The target is a bacterial HPF/RaiA family ribosome-associated protein.

Target sequence: MKVQINTDNHVQHDESLTRHVESAVASALDRFGDQVTRVEVHVRDKNGGKTGGNDKHCMMEARLEGLPPMTASEDADSVASAVSGAARKLQRVLDHALGRLTH

Starting nanobody, numbered sequentially along the chain: QLQLVESGGGLVQAGGSMRLSCAASGTFSSIIMGWHRQAPGKQRELVARILGELTKYDDSVKGRFTISRDNTKNTVYLQMNSLKVEDTAVYYCAAERLTAVDDDVDIKNYWGQGTQVTVSS

In silico complex, binder last:
């Protein structure tokens, strides 16, 4: 499974973010084994600005053999929470889709 | 709202073939499509499902029926070959829409009105 991380200009893409994303994706998607070939992760600051209550947005797109791209997203007060939430939602979407297509 | 309209049903002799179509209107992304059938006096049962290239068939139809999807026409097909009298039923198109951005994961089910398939001996 390859993980690609993209951020907008207002989200710092550092080693801490990379470790958190890779850990969240691994924890959420490891149960699907080799079926997941790639996960694209997009993190942005919806407010784009400086002061005030900023919402962080994370969207994840999983690529599995033979499936259309499967996506989930989460808004949160922090990047860490948005990433964790999106990963959990992606896990639930994949669990449902694969459960309906396997015995 | 997603709307499903079946067509292609009718009368066919045992051993024959028939193709059902299900036209979908509305948004069509990330949807598990399928066919179910209900014979007289029986419960509705799964016939086939499709998402992307992945398919699932009920054992009673494996090797005889093929589900397929044409995304450019928003249409799902059920090709039925080697039909048997026990395949006689109302066939329903079904869809499951996954919504992961508004609520946690919301799963909404949609059904067509059904099309009658009658297999005579």
């Amino acid at each position: 499974m390859k993980v690609q991380i993209n951020t907008d200009n207002h989200v710092q893409h550092d080693e801490s973010l990379t470790r958190h994303v890779e850990s969240a994706v691994a924890s959420a998607l490891d149960r699907f084994g080799d079926q997941v070939t790639r996960v694209e992760v997009h993190v942005r600051d919806k407010n784009g600005g400086k002061t005030g209550g900023n919402d962080k947005h994370c969207m994840m797109e999983a690529r599995l053999e033979g499936l259309p791209p499967m996506t989930a997203s989460e808004d949160a007060d922090s990047v860490a929470s948005a990433v964790s939430g999106a990963a959990r939602k992606l896990q639930r979407v994949l669990d449902h889709a694969l459960g309906r297509l396997t015995h | 709202q997603l709307q499903l309209v079946e067509s292609g049903g009718g009368l066919v002799q045992a051993g024959g073939s028939m193709r059902l179509s299900c036209a979908a209107s509305g948004t069509f992304s990330s949807i598990i499509m399928g066919w179910h059938r209900q014979a007289p006096g029986k419960q509705r049962e799964l016939v086939a499902r499709i998402l992307g290239e992945l398919t699932k068939y009920d054992d009673s139809v494996k090797g005889r029926f093929t589900i397929s999807r044409d995304n450019t026409k928003n249409t799902v097909y059920l090709q039925m070959n080697s039909l048997k009298v026990e395949d006689t039923a109302v066939y329903y198109c079904a869809a499951e829409r996954l919504t992961a951005v508004d609520d946690d994961v919301d799963i909404k089910n949609y059904w067509g009105q059904g099309t009658q398939v009658t297999v005579s001996s």

All structures and outcomes here come from computational predictions of the interface, not from measurements.

The first design carries E96G. Binder Glu96, in CDR3, hydrogen bonds to target His96 and lies against target Arg100, forming a salt bridge. Computationally, the mutant binds far less favorably than its parent, the starting nanobody, and is dropped. No reliable binding mode emerges. Glycine has no side chain to make these bonds, which probably explains the loss, though it may also loosen the loop.

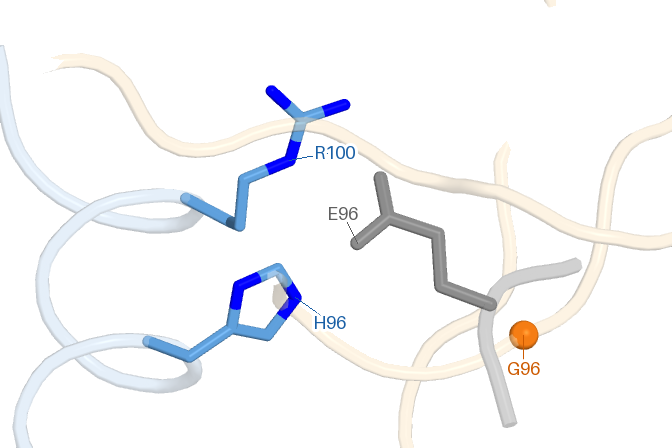
E96G laid onto the parent's pose near target His96 and Arg100, with the old side chain gray, the new residue orange and target residues blue. The close-ups each come from a single predicted structure, whose polar contacts are dashed; the discussion ignores those that don't recur across predictions.

I107V shortens a CDR3 side chain that rests against target His96. Relative to the parent, it is expected to bind about the same, and it is not kept. Valine still reaches His96, while binder Val105 and Lys56 gain contacts with target His96 and His103, respectively. Isoleucine's extra carbon seems dispensable.

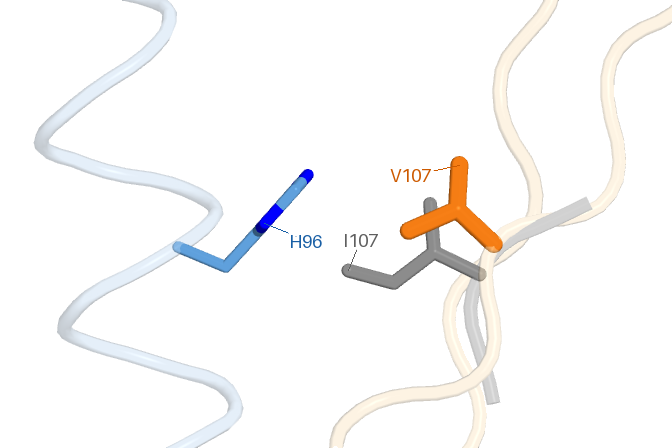
I107V beside target His96.

In L51F/A100K, CDR2 Leu51 starts among target Leu67, Pro68 and Leu101, while CDR3 Ala100 only grazes target Ala72, Lys89 and Val93. The pair is predicted to be affinity-reducing, so the parent stays. The mutant cannot be placed with confidence. Phenylalanine may crowd the hydrophobic patch, or the new lysine may repel target Lys89; this design cannot separate the two.

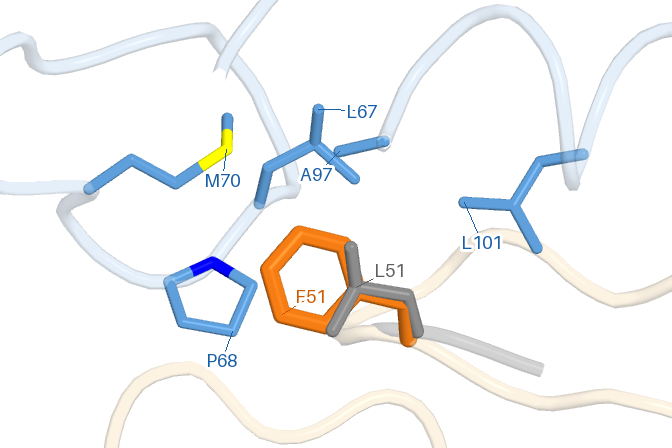
L51F among target Leu67, Pro68, Met70, Ala97 and Leu101.

R49Q/D104G removes two charges. CDR2 Arg49 presses against the similarly charged target Arg100, and CDR3 Asp104 makes marginal contact with target Arg92. Predicted affinity increases greatly, and this design becomes the parent. Gln49 hydrogen bonds to Arg100, while Gly104 stays peripheral. In CDR1, Ser29 now meets target Pro69, and Ser30 bonds to the backbones of target Pro69 and Thr71, although some contacts go elsewhere, including the bond from binder Glu96 to target His96. Relief of charge repulsion is a plausible cause, but neither mutation is tested alone.

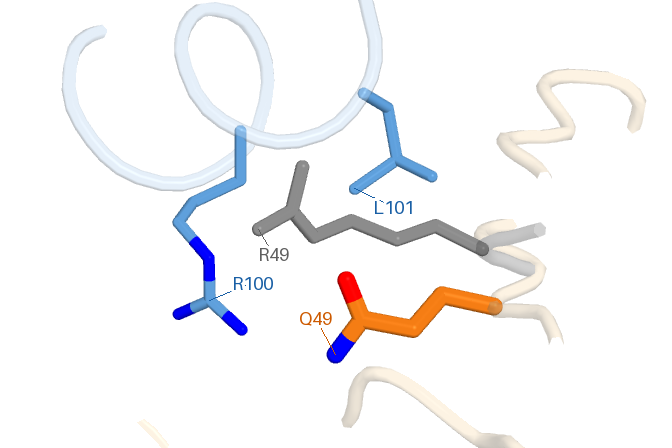
R49Q beside target Arg100 and Leu101.

E53D/T55R alters CDR2, where Glu53 lies against target Gly66 with a hydrogen bond between their backbones, and Thr55 skims target Leu101. The calculation places it about level with the parent, which is retained. Asp53 preserves both interactions and Arg55 remains marginal, though binder Ile32 loses target Ala97. A shorter acid apparently serves at position 53.

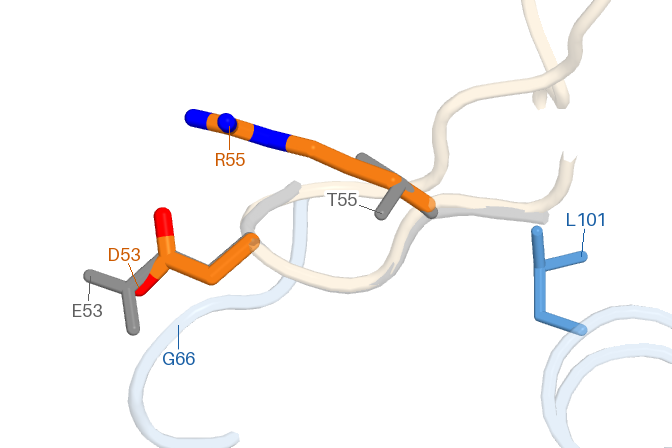
E53D/T55R with target Gly66 and Leu101.

F28L/L54Y changes CDR1 Phe28, at the fringe of target Pro68 and Pro69, and CDR2 Leu54, which sits against target Leu67 and Leu101. Introducing the pair lowers predicted affinity, and it is discarded. Leu28 contacts Pro68, and Tyr54 hydrogen bonds to target Gln35 while touching target Leu98, Leu101 and Thr102. However, binder Leu51 loses target Pro68 and Ala97, and binder Ile32 loses target Leu101. The new contacts may come at the expense of more useful hydrophobic packing.

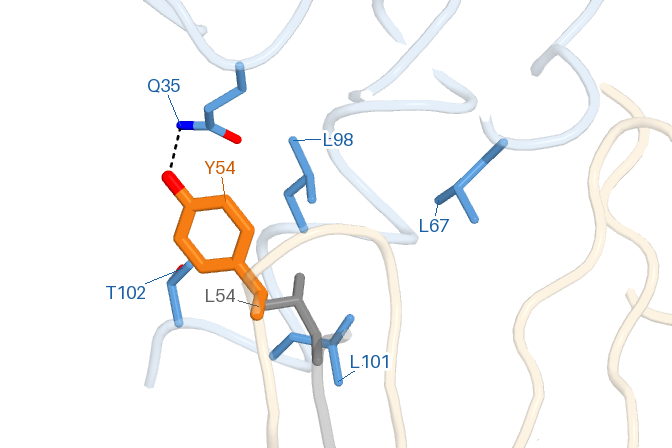
L54Y among target Gln35, Leu67, Leu98, Leu101 and Thr102.

T55Y/A100I enlarges binder Thr55, which scarcely reaches target Leu101, and binder Ala100, which now rests on target Lys89. In the model, this binder fares far worse than the parent and is set aside. Its position on the target is uncertain. Crowding by either larger side chain is possible, but there are no dependable contacts to check.

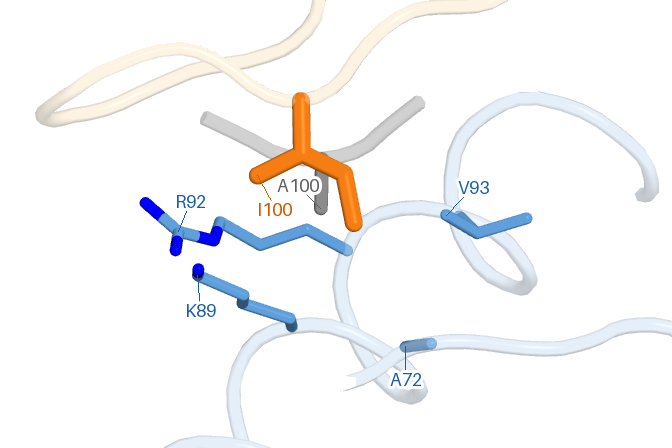
A100I near target Ala72, Lys89, Arg92 and Val93.

E53S/G104N replaces binder Glu53, the partner of target Gly66, and binder Gly104, at the edge of target Arg92. It is predicted to bind worse than the parent and is not kept. Ser53 loses the backbone bond and packing with Gly66, and Asn104 remains marginal. Binder Leu51 and Leu54 also lose target Pro68 and Leu67, respectively, suggesting that CDR2 sits less snugly despite contacts gained in the other loops.

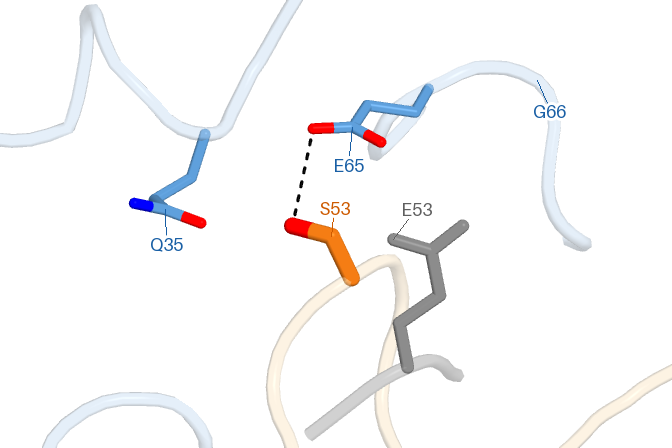
E53S near target Gln35, Glu65 and Gly66.

I107V returns on the current parent, where binder Ile107 only brushes target His96 and Arg100. The prediction is roughly affinity-neutral, leaving the parent unchanged. Val107 still brushes His96, so trimming this peripheral side chain seems to cost little.

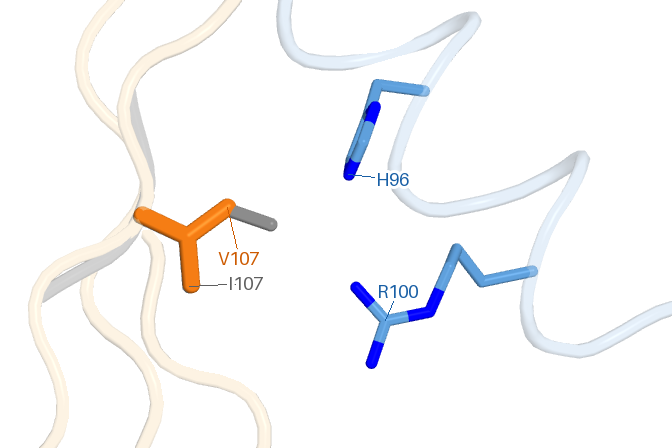
I107V near target His96 and Arg100.

L98Q puts an amide in place of CDR3 Leu98, which lies across Val93, His96 and Ala97 on a target helix. Computed affinity decreases sharply, and the mutation is dropped. Gln98 keeps His96 and Ala97 but loses Val93, and binder Ser29 loses target Pro69. Gains elsewhere do not compensate. The likely cost is shielding a polar group from water without giving it a bonding partner.

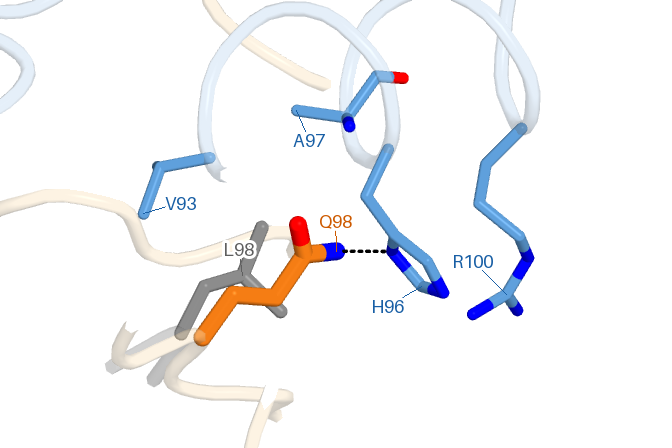
L98Q against target Val93, His96, Ala97 and Arg100.

I107V/N109T combines two CDR3 mutations: Ile107 lightly touches target His96 and Arg100, and Asn109 has no consistent target contact. The prediction places this design above the parent, which it replaces. Val107 stays marginal, Thr109 makes no lasting contact, and binder Leu54 gains target Thr102. Since I107V alone is neutral, N109T seems to matter, by itself or in combination, but the contacts do not explain how.

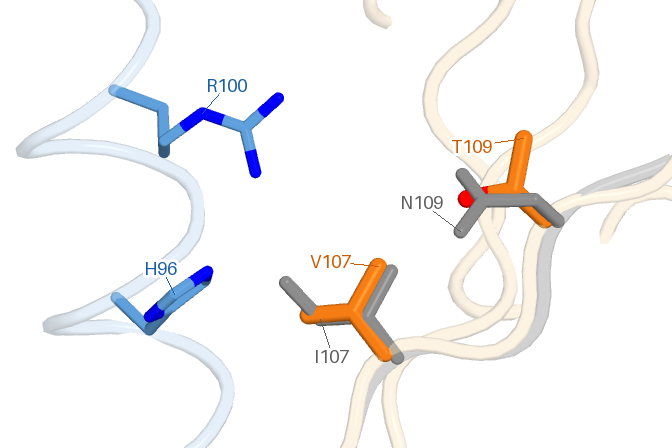
I107V/N109T with target His96 and Arg100.

Q49R/L98M restores arginine at binder Gln49, now only loosely near target Arg100 and Leu101, and replaces binder Leu98, which covers target Val93, His96 and Ala97. Introducing both lowers modelled affinity, so the parent stands. Arg49 again puts positive charge near Arg100, Met98 misses Val93, and the hydrogen bond from binder Lys56 moves from the backbone of target Arg100 to that of His103. Repulsion and poorer packing could each contribute.

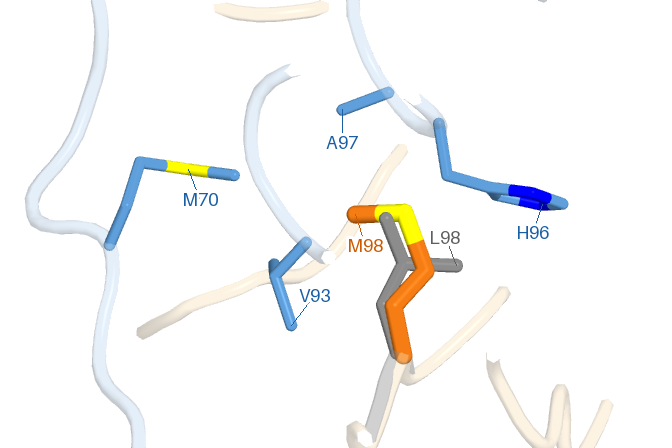
L98M among target Met70, Val93, His96 and Ala97.

E53S now comes alone, replacing the binder glutamate that contacts target Gly66 and shares a backbone hydrogen bond with it. Computationally, the mutant binds less favorably than the parent and is discarded. The backbone bond survives, but the packing against Gly66 does not. Because aspartate was tolerated earlier, the position may prefer an acid, or simply more bulk than serine offers.

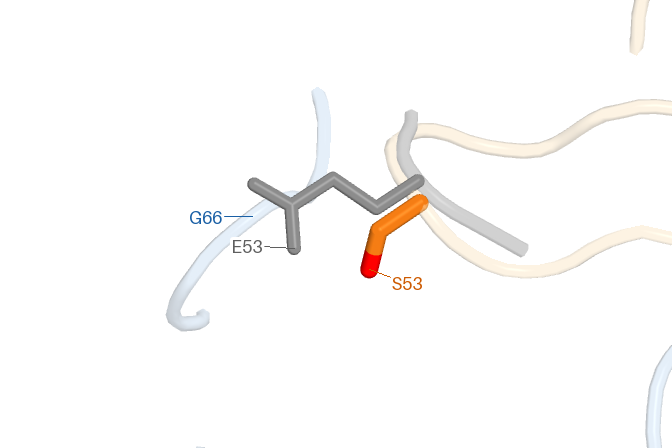
E53S beside target Gly66.

S30N changes CDR1 Ser30, whose backbone bonds to that of target Pro69 and which also hydrogen bonds to the backbone and side chain of target Thr71. The mutant is predicted to bind better, and it becomes the parent. Of those bonds, Asn30 keeps only the one to the Thr71 backbone, but it now lies against target Met70 and Val93. Binder Leu51 also trades target Ala97 for Met70. Asparagine seems just large enough to add packing while retaining a polar anchor.

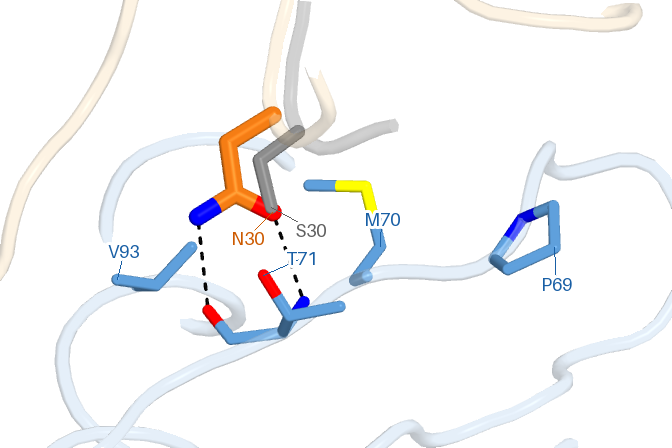
S30N among target Pro69, Met70, Thr71 and Val93.

D102R/G104S reverses the charge of CDR3 Asp102, which forms a salt bridge with target Lys89, and alters binder Gly104, hardly in contact with target Arg92. The pair is predicted to be about affinity-neutral and is not adopted. The salt bridge disappears, Arg102 bonds to Arg92 through its own backbone, and Ser104 stays marginal. Either the new bond compensates or the bridge contributes little.

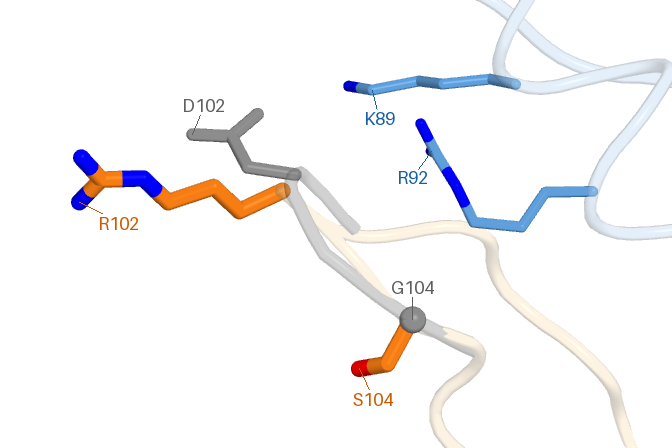
D102R/G104S with target Lys89 and Arg92.

L54E/L98T replaces two binder leucines: Leu54, against target Leu67 and Leu101, and Leu98, against target His96 and Ala97. Expected affinity falls steeply, and the parent is retained. No trustworthy complex is predicted. Making both hydrophobic contacts more polar probably removes much of the benefit of burying them, although the share of each mutation is unknown.

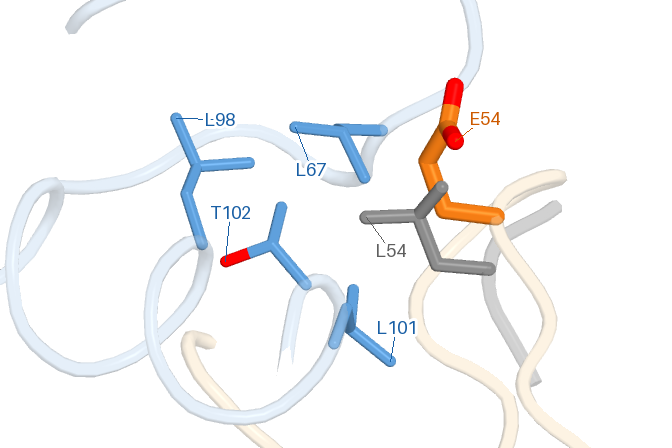
L54E near target Leu67, Leu98, Leu101 and Thr102.

N30Y puts an aromatic ring at binder Asn30, which touches target Met70 and Val93 and bonds to the backbone of target Thr71. The calculation places it far below the parent, and it is dropped. Tyr30 leans on Met70 and Thr71 but loses the hydrogen bond and Val93, while binder Ser29 also loses Thr71. Serine and asparagine both make that bond, so the site appears to need a compact polar residue.

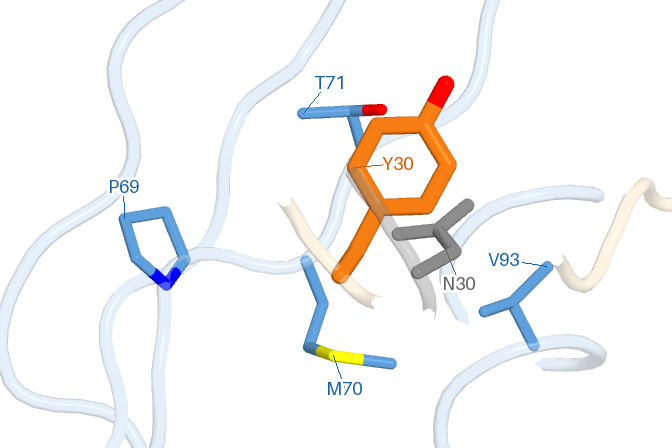
N30Y among target Pro69, Met70, Thr71 and Val93.

V105H changes CDR3 Val105, which nestles against target Arg92 and His96. The mutation greatly lowers predicted affinity and is not kept. His105 finds no stable contact, and the backbone of binder Val101 loses its bond to Arg92. In CDR1, Ser29 and Ile32 lose target Thr71 and Leu101, respectively. The larger, more polar ring probably cannot fit where valine does, disturbing the wider interface.

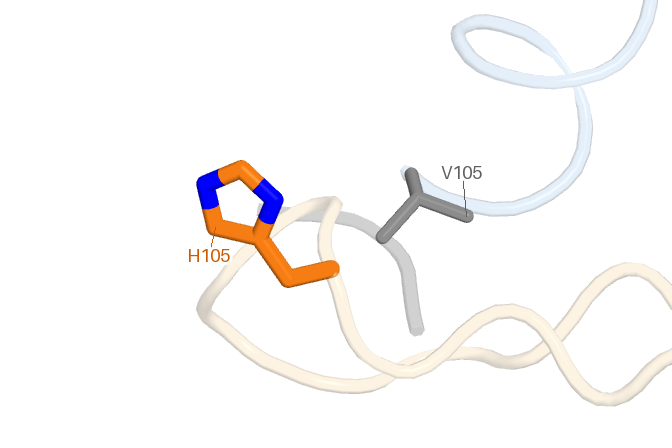
V105H with the parent laid onto the new pose, and no target residue near enough to draw.

S29P/L98E changes binder Ser29, which rests on target Thr71, and binder Leu98, on target His96 and Ala97. Computationally, it binds comparably to the parent, which stays. Pro29 keeps Thr71. Glu98 keeps both contacts and adds a hydrogen bond to His96 and a salt bridge with target Arg100, while binder Asn30 loses target Val93. Unlike glutamine earlier, glutamate finds polar partners that may repay its burial, though proline's contribution cannot be separated.

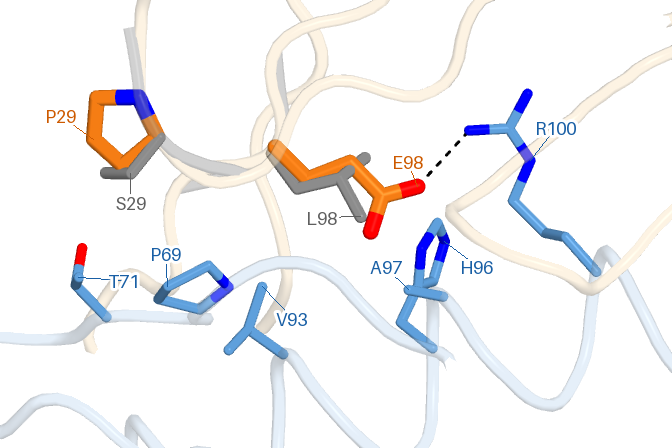
S29P/L98E with target Pro69, Thr71, Val93, His96, Ala97 and Arg100.

The best design overall is S30N/R49Q/D104G/I107V/N109T. It is predicted to bind far better than the starting nanobody, with a confidently modelled interface.

Final sequence: QLQLVESGGGLVQAGGSMRLSCAASGTFSNIIMGWHRQAPGKQRELVAQILGELTKYDDSVKGRFTISRDNTKNTVYLQMNSLKVEDTAVYYCAAERLTAVDDGVDVKTYWGQGTQVTVSS

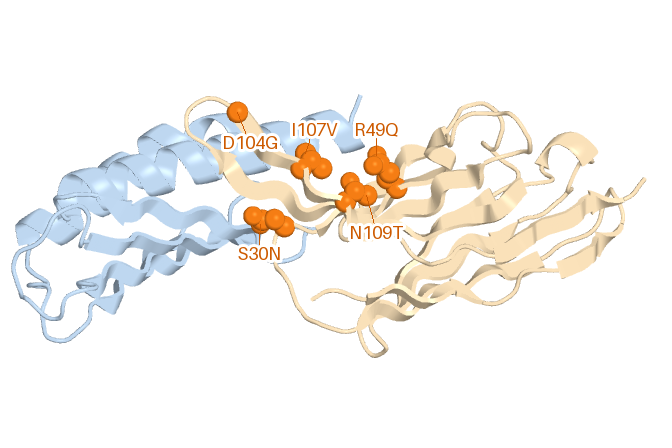
The whole final complex, with the target pale blue, the binder pale orange and side chains that differ from the start as orange spheres.

Against this target, the predictions favor aliphatic packing supported by well-placed polar bonds. Binder Leu51 and Leu54 cover the patch formed by target Leu67, Pro68, Met70 and Leu101, while binder Ile32, Leu98 and Val105 line the helix from target Arg92 to Leu101. Leucine is the safest choice at binder position 98, although glutamate with polar partners is tolerated alongside S29P.

Among polar positions, the predictions favor a compact hydrogen bonder at binder position 30, preferably asparagine, facing the backbone of target Thr71. They also favor an acid at binder position 53 beside target Gly66, and binder Glu96 paired with target Arg100, with neutral glutamine nearby at binder position 49. The binder's Gly104, Val107 and Thr109 belong to the best design but have no clear contact role.

The changes to avoid are removing the side chain of binder Glu96, placing rings at binder positions 30 or 105, shrinking position 53 to serine and leaving an unpartnered polar group at position 98. Paired mutations also argue, less directly, against positive charge facing target Arg100, aromatic or charged replacements for the CDR2 leucines, and extra bulk at binder Ala100.